The target was D-alanine--poly(phosphoribitol) ligase subunit 2, from the FCB group: MKERILLVFKRTFELETVDESISQKNCDKWDSMNHLNLIVEFETEFEITIEPEEMGIMKDFKTIETIISRKL

The starting binder was a nanobody, numbered here sequentially along its chain: QVQLQESGGGLVQAGGSLRLSCAASEHTDNTRIAGWFRQAPGKEREFVAAIRAEWGILYYADSVKGRFTISRDNAKRTQYLQMSSLKPEDTAVYYCAAKILVPEGGTLRNENYWGQGTQVTVSS

This is the structural model for those sequences.
């Protein structure tokens, strides 16, 4: 699961490297539009639905991993 | 083939209003994100507004908050940008964009589509 999450970050933000420290605070590519892109790409990758209230808190790797895990 | 077409651009005095429309030619039932970008002369294209189609969640650039409103008419498969309190700094070519989930070889993938652009000019 962690590797798939990292690959989604890489392709969505067009970054060469991403690790589990990535957060909205430390990543310049993580603007409002890319946040929407990221959520939609996670929904497609994992075949899940992410709710509006979940979108608002998915701002770092650990929170994203936790939310995706609960939906599988 | 999905094509996006903007309309409603033009010349307006500062303080005025315009409403931009973006119509899709086909296959927009699976639209995930609808949005607007703009590019002023000599500048990079910048984000203006977006709506997540399923939930209707709205995002705006700080420079347009409180003045611009994005909306979508799902029945017409059309997205709108209502612009109010226009400033000369809003002068740009405005592009509509959409992220649409499409079939690709037995799987589903998100694809990005762009319109041709419509000029908005705000005179002082």
């Amino acid at each position: 699961m962690k590797e798939r999450i990292l690959l989604v970050f890489k392709r969505t933000f067009e970054l060469e490297t991403v690790d589990e420290s990535i957060s909205q605070k430390n990543c310049d590519k993580w603007d409002s539009m890319n946040h929407l892109n990221l959520i939609v790409e996670f929904e497609t990758e994992f075949e899940i639905t992410i709710e509006p209230e979940e979108m608002g808190i998915m701002k770092d790797f650990k929170t994203i991993e936790t939310i995706i895990s609960r939906k599988l | 083939q999905v094509q996006l077409q903007e309309s409603g651009g033009g010349l307006v005095q500062a303080g005025g209003s315009l409403r931009l429309s973006c119509a899709a030619s086909e296959h927009t039932d699976n639209t995930r994100i609808a949005g607007w970008f703009r590019q002023a002369p000599g500048k990079e294209r910048e984000f203006v507004a977006a709506i997540r189609a399923e939930w209707g969640i709205l995002y705006y650039a700080d420079s347009v908050k409180g003045r611009f409103t994005i909306s979508r008419d799902n029945a017409k498969r059309t997205q709108y940008l209502q612009m109010s309190s226009l400033k000369p700094e809003d002068t740009a070519v405005y592009y509509c964009a959409a992220k649409i989930l499409v079939p690709e070889g037995g799987t589903l993938r998100n694809e990005n589509y762009w319109g041709q652009g419509t000029q908005v000019t705000v005179s002082s």

The site was a largely helical surface, where the target's Met33, Leu36, Val40, Pro52 and Met55 offered nonpolar packing beside the acidic Glu41 and Glu43. The nanobody approached with all three CDR loops and the framework residues Phe37 and Phe47. Every structure and binding effect we will look at came from evaluating computer-modelled interfaces, and none was measured.

## Variant 1

We began with Arg32 to Glu and Tyr59 to Ser in the binder. In CDR1, Arg32 had rested on the target's Val40 and formed a salt bridge with Glu43; in CDR2, Tyr59 had covered Leu36 and Met55. Edited this way, the binder was predicted to bind far less strongly. No reliable pose emerged. Charge repulsion and the missing ring were both plausible causes.

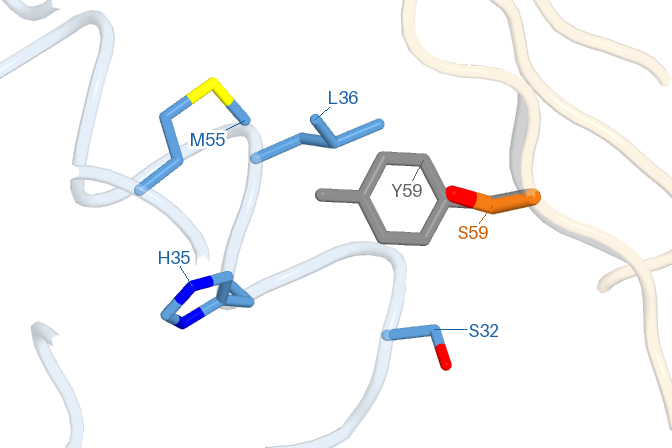
Tyr59 to Ser, overlaid on the earlier pose near target Ser32, His35, Leu36 and Met55, with the old side chain gray, the new orange and the target blue. In every panel, a dashed line is a polar contact in that particular model; the text goes by what most predictions agree on, which may be fewer bonds.

## Variant 2

Next came Ile57 to Tyr in CDR2 and Leu108 to Pro in CDR3, where the old residues had met the target's Pro52 and grazed Thr44, respectively. According to the prediction, this variant bound better than the start, and it became the current lead. Both positions kept their partners, so the contacts did not explain the gain.

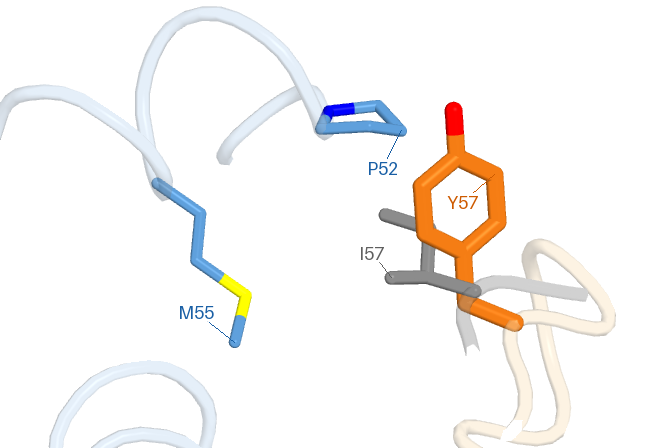
Ile57 to Tyr beside target Pro52 and Met55.

## Variant 3

Here we had Arg32 to Tyr, Pro108 to Ala and Arg109 to Tyr. Arg32 lay against the target's Val40, while the other two brushed Thr44. Introducing these mutations sharply lowered predicted affinity. The model could not place the binder confidently. Removing two positive charges near an acidic surface may have contributed.

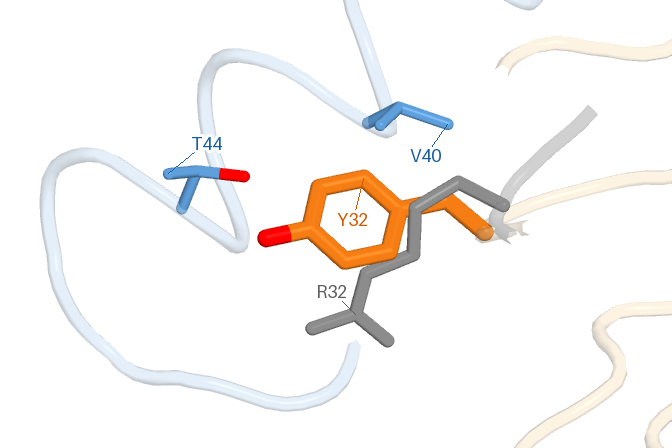
Arg32 to Tyr near target Val40 and Thr44.

## Variant 4

The single mutation Trp55 to Met replaced a CDR2 ring that leaned on the target's Glu51 and Pro52, at a position hydrogen-bonded to the Ile50 backbone. The computed result was a large loss relative to the current lead. Only the Pro52 contact survived. In this version of the loop, a flexible side chain without a hydrogen-bond donor was apparently a poor substitute.

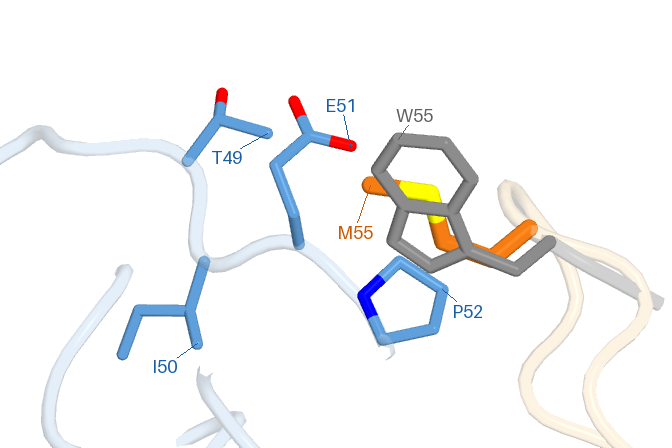
Trp55 to Met beside target Thr49, Ile50, Glu51 and Pro52.

## Variant 5

Arg52 to His was paired with Trp55 to Tyr. Besides the tryptophan's contacts, this put in play those of CDR2's Arg52: a salt bridge to the target's Glu43, a hydrogen bond to the Ile50 backbone, and packing on Leu36 and Met55. In the model, the pair seemed to hurt binding badly. Without a dependable pose, the cause could not be pinned on either mutation.

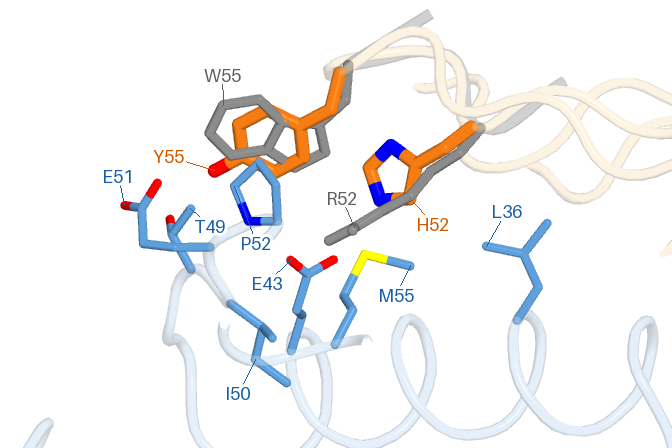
Arg52 to His and Trp55 to Tyr among target Leu36, Glu43, Ile50, Pro52 and Met55.

## Variant 6

Tyr57 to Asp and Leu101 to Thr altered residues that had met the target's Pro52 and skimmed Thr44, respectively. With these mutations, predicted binding held about steady, and the current lead stayed. Neither new residue made a lasting contact, but the binder docked differently, so the tie said little about the original pose.

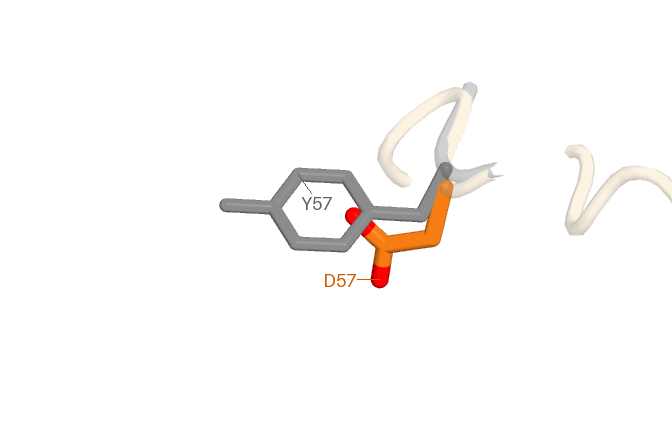
Tyr57 to Asp, with the old binder overlaid on the new pose and no target residue close enough to draw.

## Variant 7

This variant combined Ile51 to Val, Arg52 to His and Thr107 to Ser. Only Arg52 had steady target partners: Leu36, Glu43, Ile50 and Met55. So edited, the binder was expected to bind less strongly. His52 kept the nonpolar packing, but exchanged the Glu43 salt bridge for a hydrogen bond and missed Ile50. That may have been costly with the surrounding loop as it then stood.

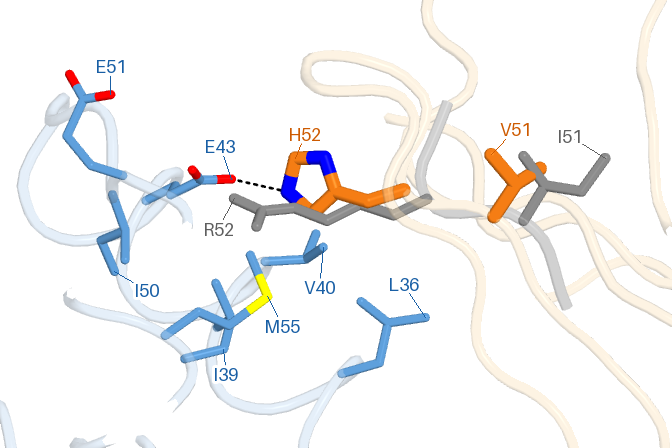
Arg52 to His and Ile51 to Val near target Leu36, Glu43, Ile50 and Met55.

## Variant 8

Then came Ile33 to Met, Glu54 to His and Trp55 to Met. CDR1's Ile33 had nestled among the target's Met33, Leu36, Asn37 and Val40; Glu54 sat near the like-charged Glu43, and Trp55 met Ile50, Glu51 and Pro52. The prediction put this variant below the current lead. The pose shifted, and His54 touched Thr49 and hydrogen-bonded to Glu51. But binder position 33 kept only Leu36 and Val40, and position 55 lost steady contact, which may have outweighed the additions.

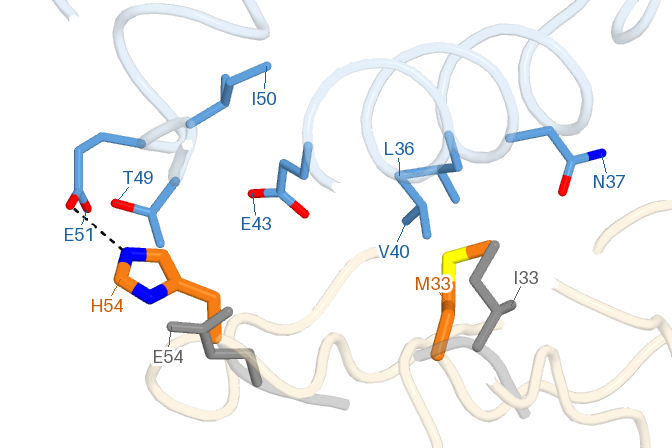
Ile33 to Met and Glu54 to His near target Leu36, Val40, Glu43, Thr49 and Glu51.

## Variant 9

Arg52 to His, Trp55 to Asn and Leu58 to Ala all fell in CDR2. The first two old residues had spanned the target's Leu36, Glu43, Ile50, Glu51, Pro52 and Met55; Leu58 had no regular partner. Introducing the three raised predicted affinity, giving a new current lead.

His52 touched Leu36 and hydrogen-bonded to Glu43, and Asn55 rested on Pro52. The binder's Tyr57 moved from Pro52 to Met55, Tyr59 reached the target's Ser32, and Glu54 no longer crowded Glu43. That relief had also occurred in variants 4 and 7, so it was not sufficient. Perhaps the smaller side chains together let the loop settle differently.

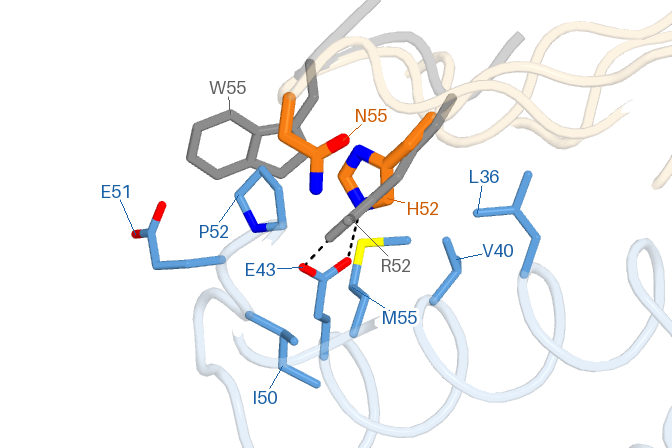
Arg52 to His and Trp55 to Asn near target Leu36, Glu43, Ile50, Pro52 and Met55.

## Variant 10

Ile51 to Val trimmed a residue at the edge of the target's Leu36, and Pro103 to Thr changed a CDR3 residue without steady contact. The computed result was a gain over the current lead, and both were carried forward. Neither added a contact, and Arg32 lost a salt bridge to Glu43, leaving the improvement unexplained.

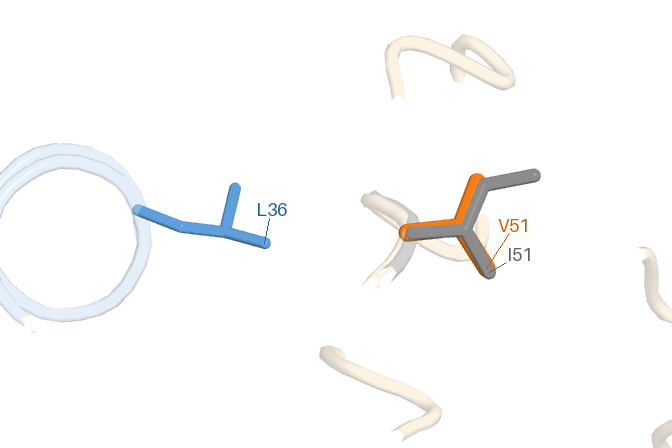
Ile51 to Val near target Leu36.

## Variant 11

Now we had Arg32 to Lys, His52 to Tyr and Asn55 to Trp. Arg32 had touched the target's Val40, His52 had met Leu36 and Glu43, and Asn55 lay on Pro52, here with a hydrogen bond to the Ile50 backbone. In the prediction, this set appeared to hurt binding greatly.

Lys32 kept Val40, Tyr52 held Glu43 but traded Leu36 for Val40 and Met55, and Trp55 added Glu51. Meanwhile the binder's Ala50 came off the target's Met33. The larger rings may have disturbed the fit, although the lysine could also have been responsible.

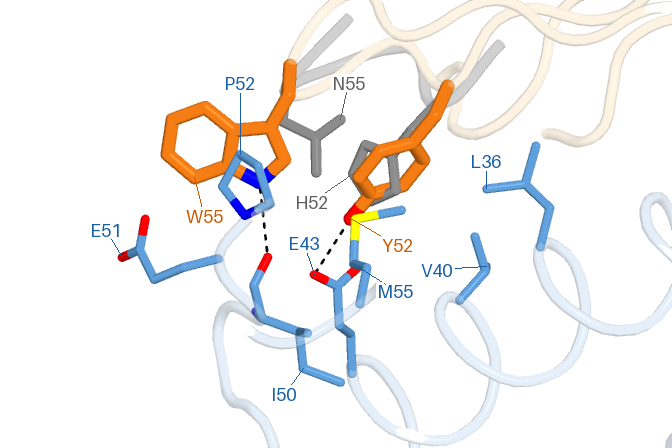
His52 to Tyr and Asn55 to Trp near target Leu36, Val40, Glu43, Pro52 and Met55.

## Variant 12

Tyr57 to Val, alone, replaced a ring lying on the target's Met55. With this mutation, predicted binding improved, and the variant became the current lead. Val57 touched both Pro52 and Met55. The binder's Tyr59 regained Met55, while Arg32 recovered its Glu43 salt bridge and hydrogen-bonded to Thr44. A compact nonpolar side chain probably let the reshaped loop and its neighbors sit more snugly.

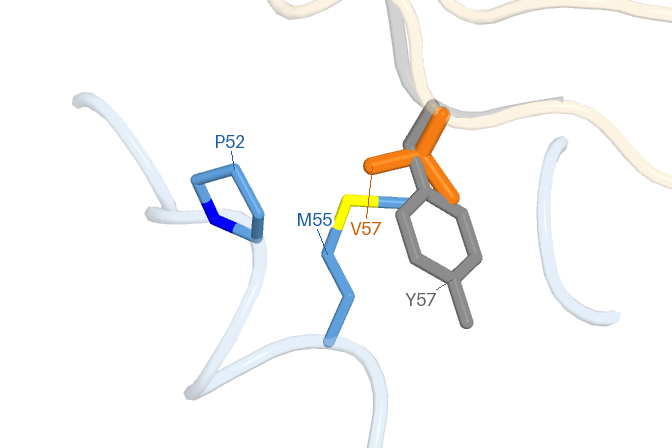
Tyr57 to Val beside target Pro52 and Met55.

## Variant 13

Asp29 to Ser, Asn55 to Tyr and Glu104 to Asn came together. Of the old residues, only Asn55 consistently touched the target, at Pro52. With these edits, the binder was predicted to bind less strongly. Tyr55 spread over Thr49, Glu51, Pro52 and Met55 and hydrogen-bonded to Glu51, but Arg32 lost Thr44 and Tyr59 lost Met55. The ring may have won its contacts at the expense of others.

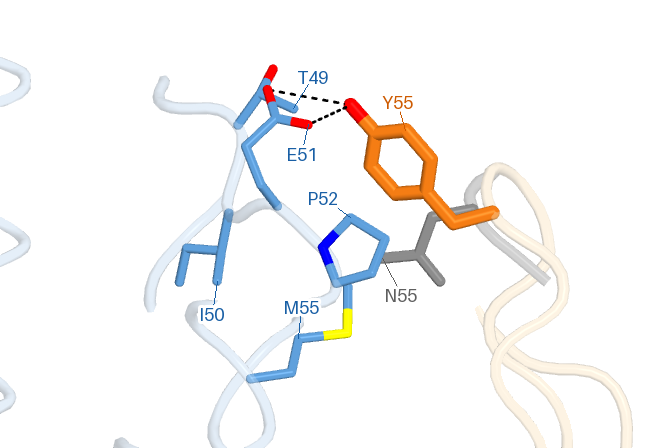
Asn55 to Tyr among target Thr49, Ile50, Glu51, Pro52 and Met55.

## Variant 14

Arg32 to Lys and Asn55 to Gly changed the residue holding the target's Val40, Glu43 and Thr44, and the one on Pro52. According to the model, this variant bound far worse than the current lead. No trustworthy pose was found. Lysine kept the charge but lacked arginine's broad hydrogen-bonding group, and glycine may have loosened CDR2.

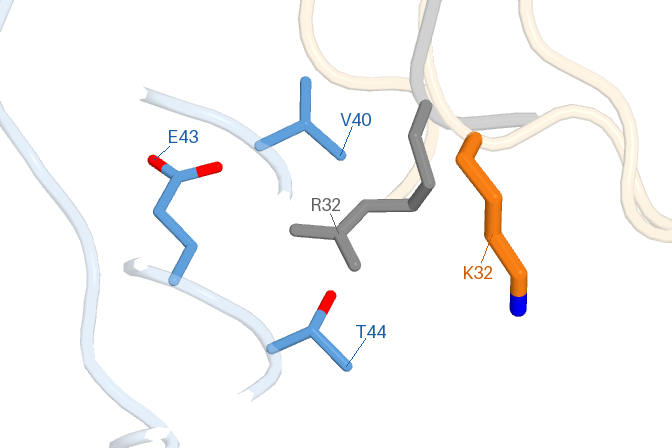
Arg32 to Lys near target Val40, Glu43 and Thr44.

## Variant 15

Arg32 to Tyr came with Val51 to Ile. The arginine had engaged the target's Val40, Glu43 and Thr44, while the valine only grazed Leu36. Introducing the pair cut predicted affinity steeply. The binder's placement was uncertain. Since earlier leads had accommodated Ile51, the arginine's removal was the likelier cause.

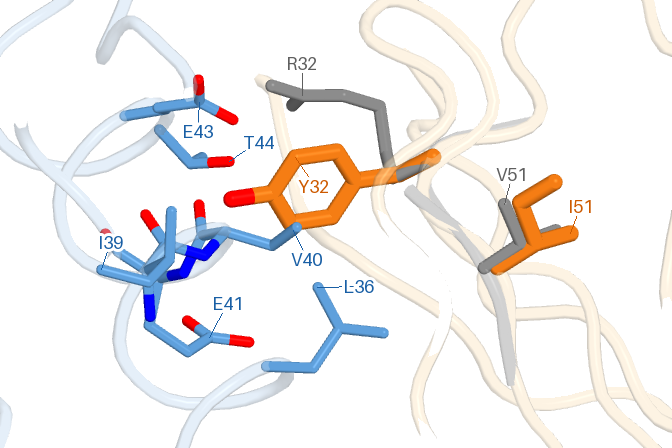
Arg32 to Tyr and Val51 to Ile, overlaid on the earlier pose near target Leu36, Val40, Glu43 and Thr44.

## Variant 16

In CDR3, Asn110 to Ile replaced an amide hydrogen-bonded to the target's Glu41 and Thr44. The modelled result was a large loss against the current lead. Ile110 touched Val40 instead, and the binder's Phe37 came away from the target's Met33. Nonpolar packing apparently could not repay the lost hydrogen bonds.

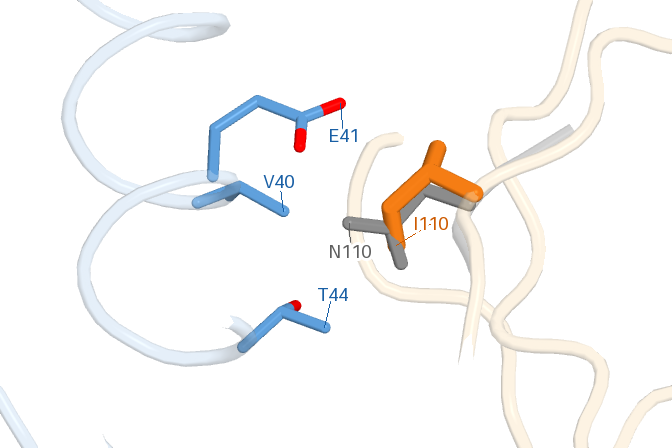
Asn110 to Ile near target Val40, Glu41 and Thr44.

## Variant 17

Here the mutations were Arg32 to Leu, Leu101 to Ile and Pro108 to Ser. Arg32 had met the target's Val40, Glu43 and Thr44, and the others lightly touched Thr44. By the computation, the combination seemed very damaging to binding. It yielded no convincing pose. Leucine could supply packing but no polar bonds, a plausible though unisolated cause.

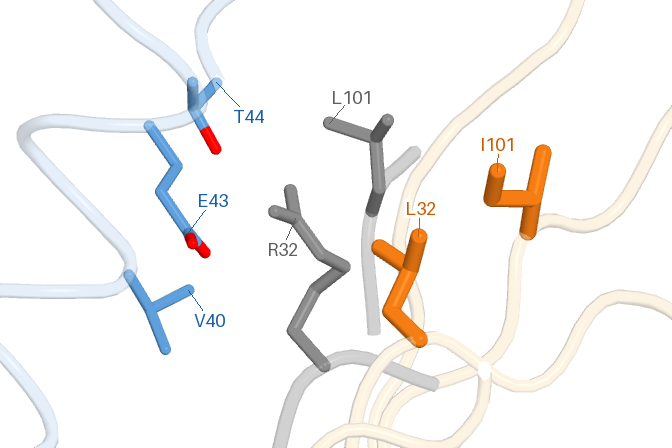
Arg32 to Leu and Leu101 to Ile near target Val40, Glu43 and Thr44.

## Variant 18

Arg32 to Pro was joined by Tyr59 to Arg and Lys99 to Ile. Arg32 had held its same three partners; Tyr59 covered the target's Ser32, His35, Leu36 and Met55; and Lys99 skirted Asn37, Val40 and Glu41. With these mutations, predicted binding weakened drastically. The model settled on no clear pose, perhaps because two well-connected side chains went at once.

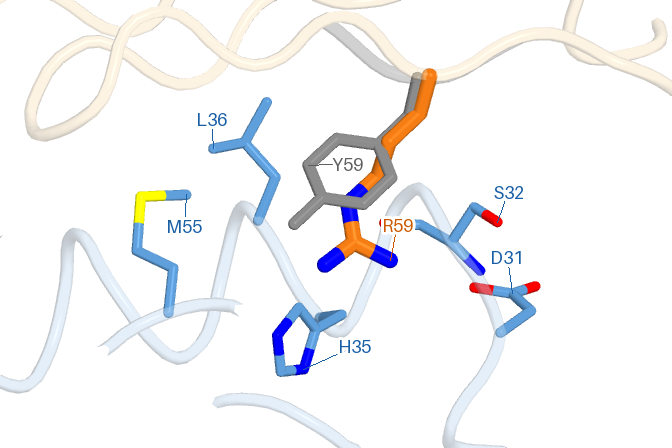
Tyr59 to Arg, overlaid on the earlier pose near target Asp31, Ser32, His35, Leu36 and Met55.

## Variant 19

Ile33 to Val removed one carbon from the binder residue seated among the target's Met33, Leu36, Asn37 and Val40. Edited thus, the binder was expected to bind less strongly. Valine kept Leu36 and Val40 but lost the other two, as methionine had. Isoleucine's particular length and branching seemed to suit this spot.

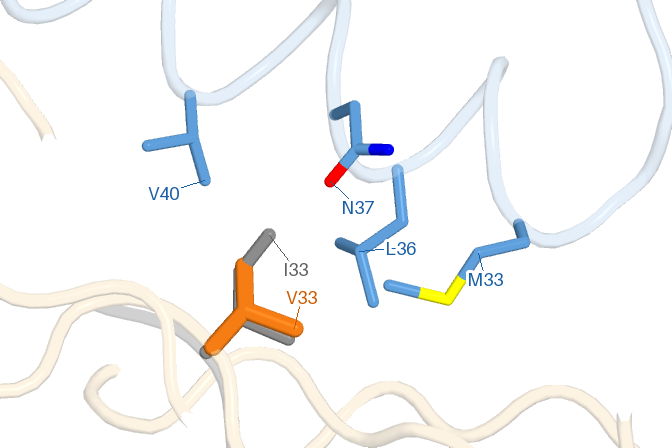
Ile33 to Val among target Met33, Leu36, Asn37 and Val40.

## The resulting design

The best design was variant 12: QVQLQESGGGLVQAGGSLRLSCAASEHTDNTRIAGWFRQAPGKEREFVAAVHAENGVAYYADSVKGRFTISRDNAKRTQYLQMSSLKPEDTAVYYCAAKILVTEGGTPRNENYWGQGTQVTVSS

It carried Ile51 to Val, Arg52 to His, Trp55 to Asn, Ile57 to Val, Leu58 to Ala, Pro103 to Thr and Leu108 to Pro. Its interface was confidently modelled, and its predicted binding was far better than the start's.

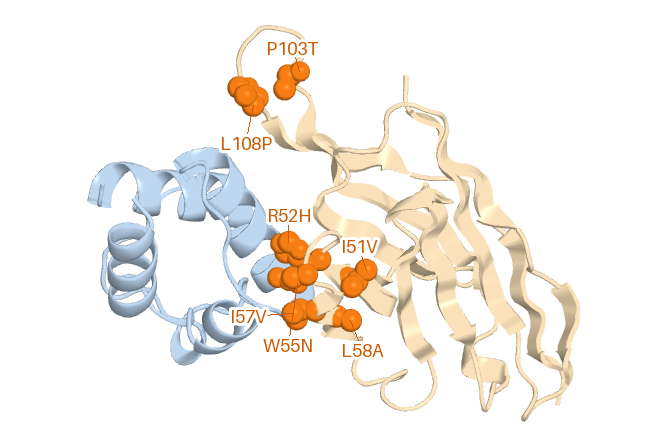
The final complex, with the target pale blue, the binder pale orange and side chains differing from the start as orange spheres.

So what did this target want? On its nonpolar patch, the predictions favored isoleucine at binder position 33, with Phe37, Phe47 and Ala50 around the target's Met33 and Tyr59 over Leu36 and Met55. On its acidic side, they favored hydrogen-bond donors: Asn110 for Glu41 and Thr44, and Arg32 for Glu43 and Thr44. Every replacement of Arg32, even lysine, fared far worse, though always alongside other mutations.

In CDR2, they favored a compact set of His52 at Glu43, Asn55 on Pro52 and Val57 across Pro52 and Met55, with His52 helping only as part of a combination. They argued against returning large rings to that reshaped loop, shortening Ile33, or making position 110 nonpolar, even where the new side chain found contacts of its own.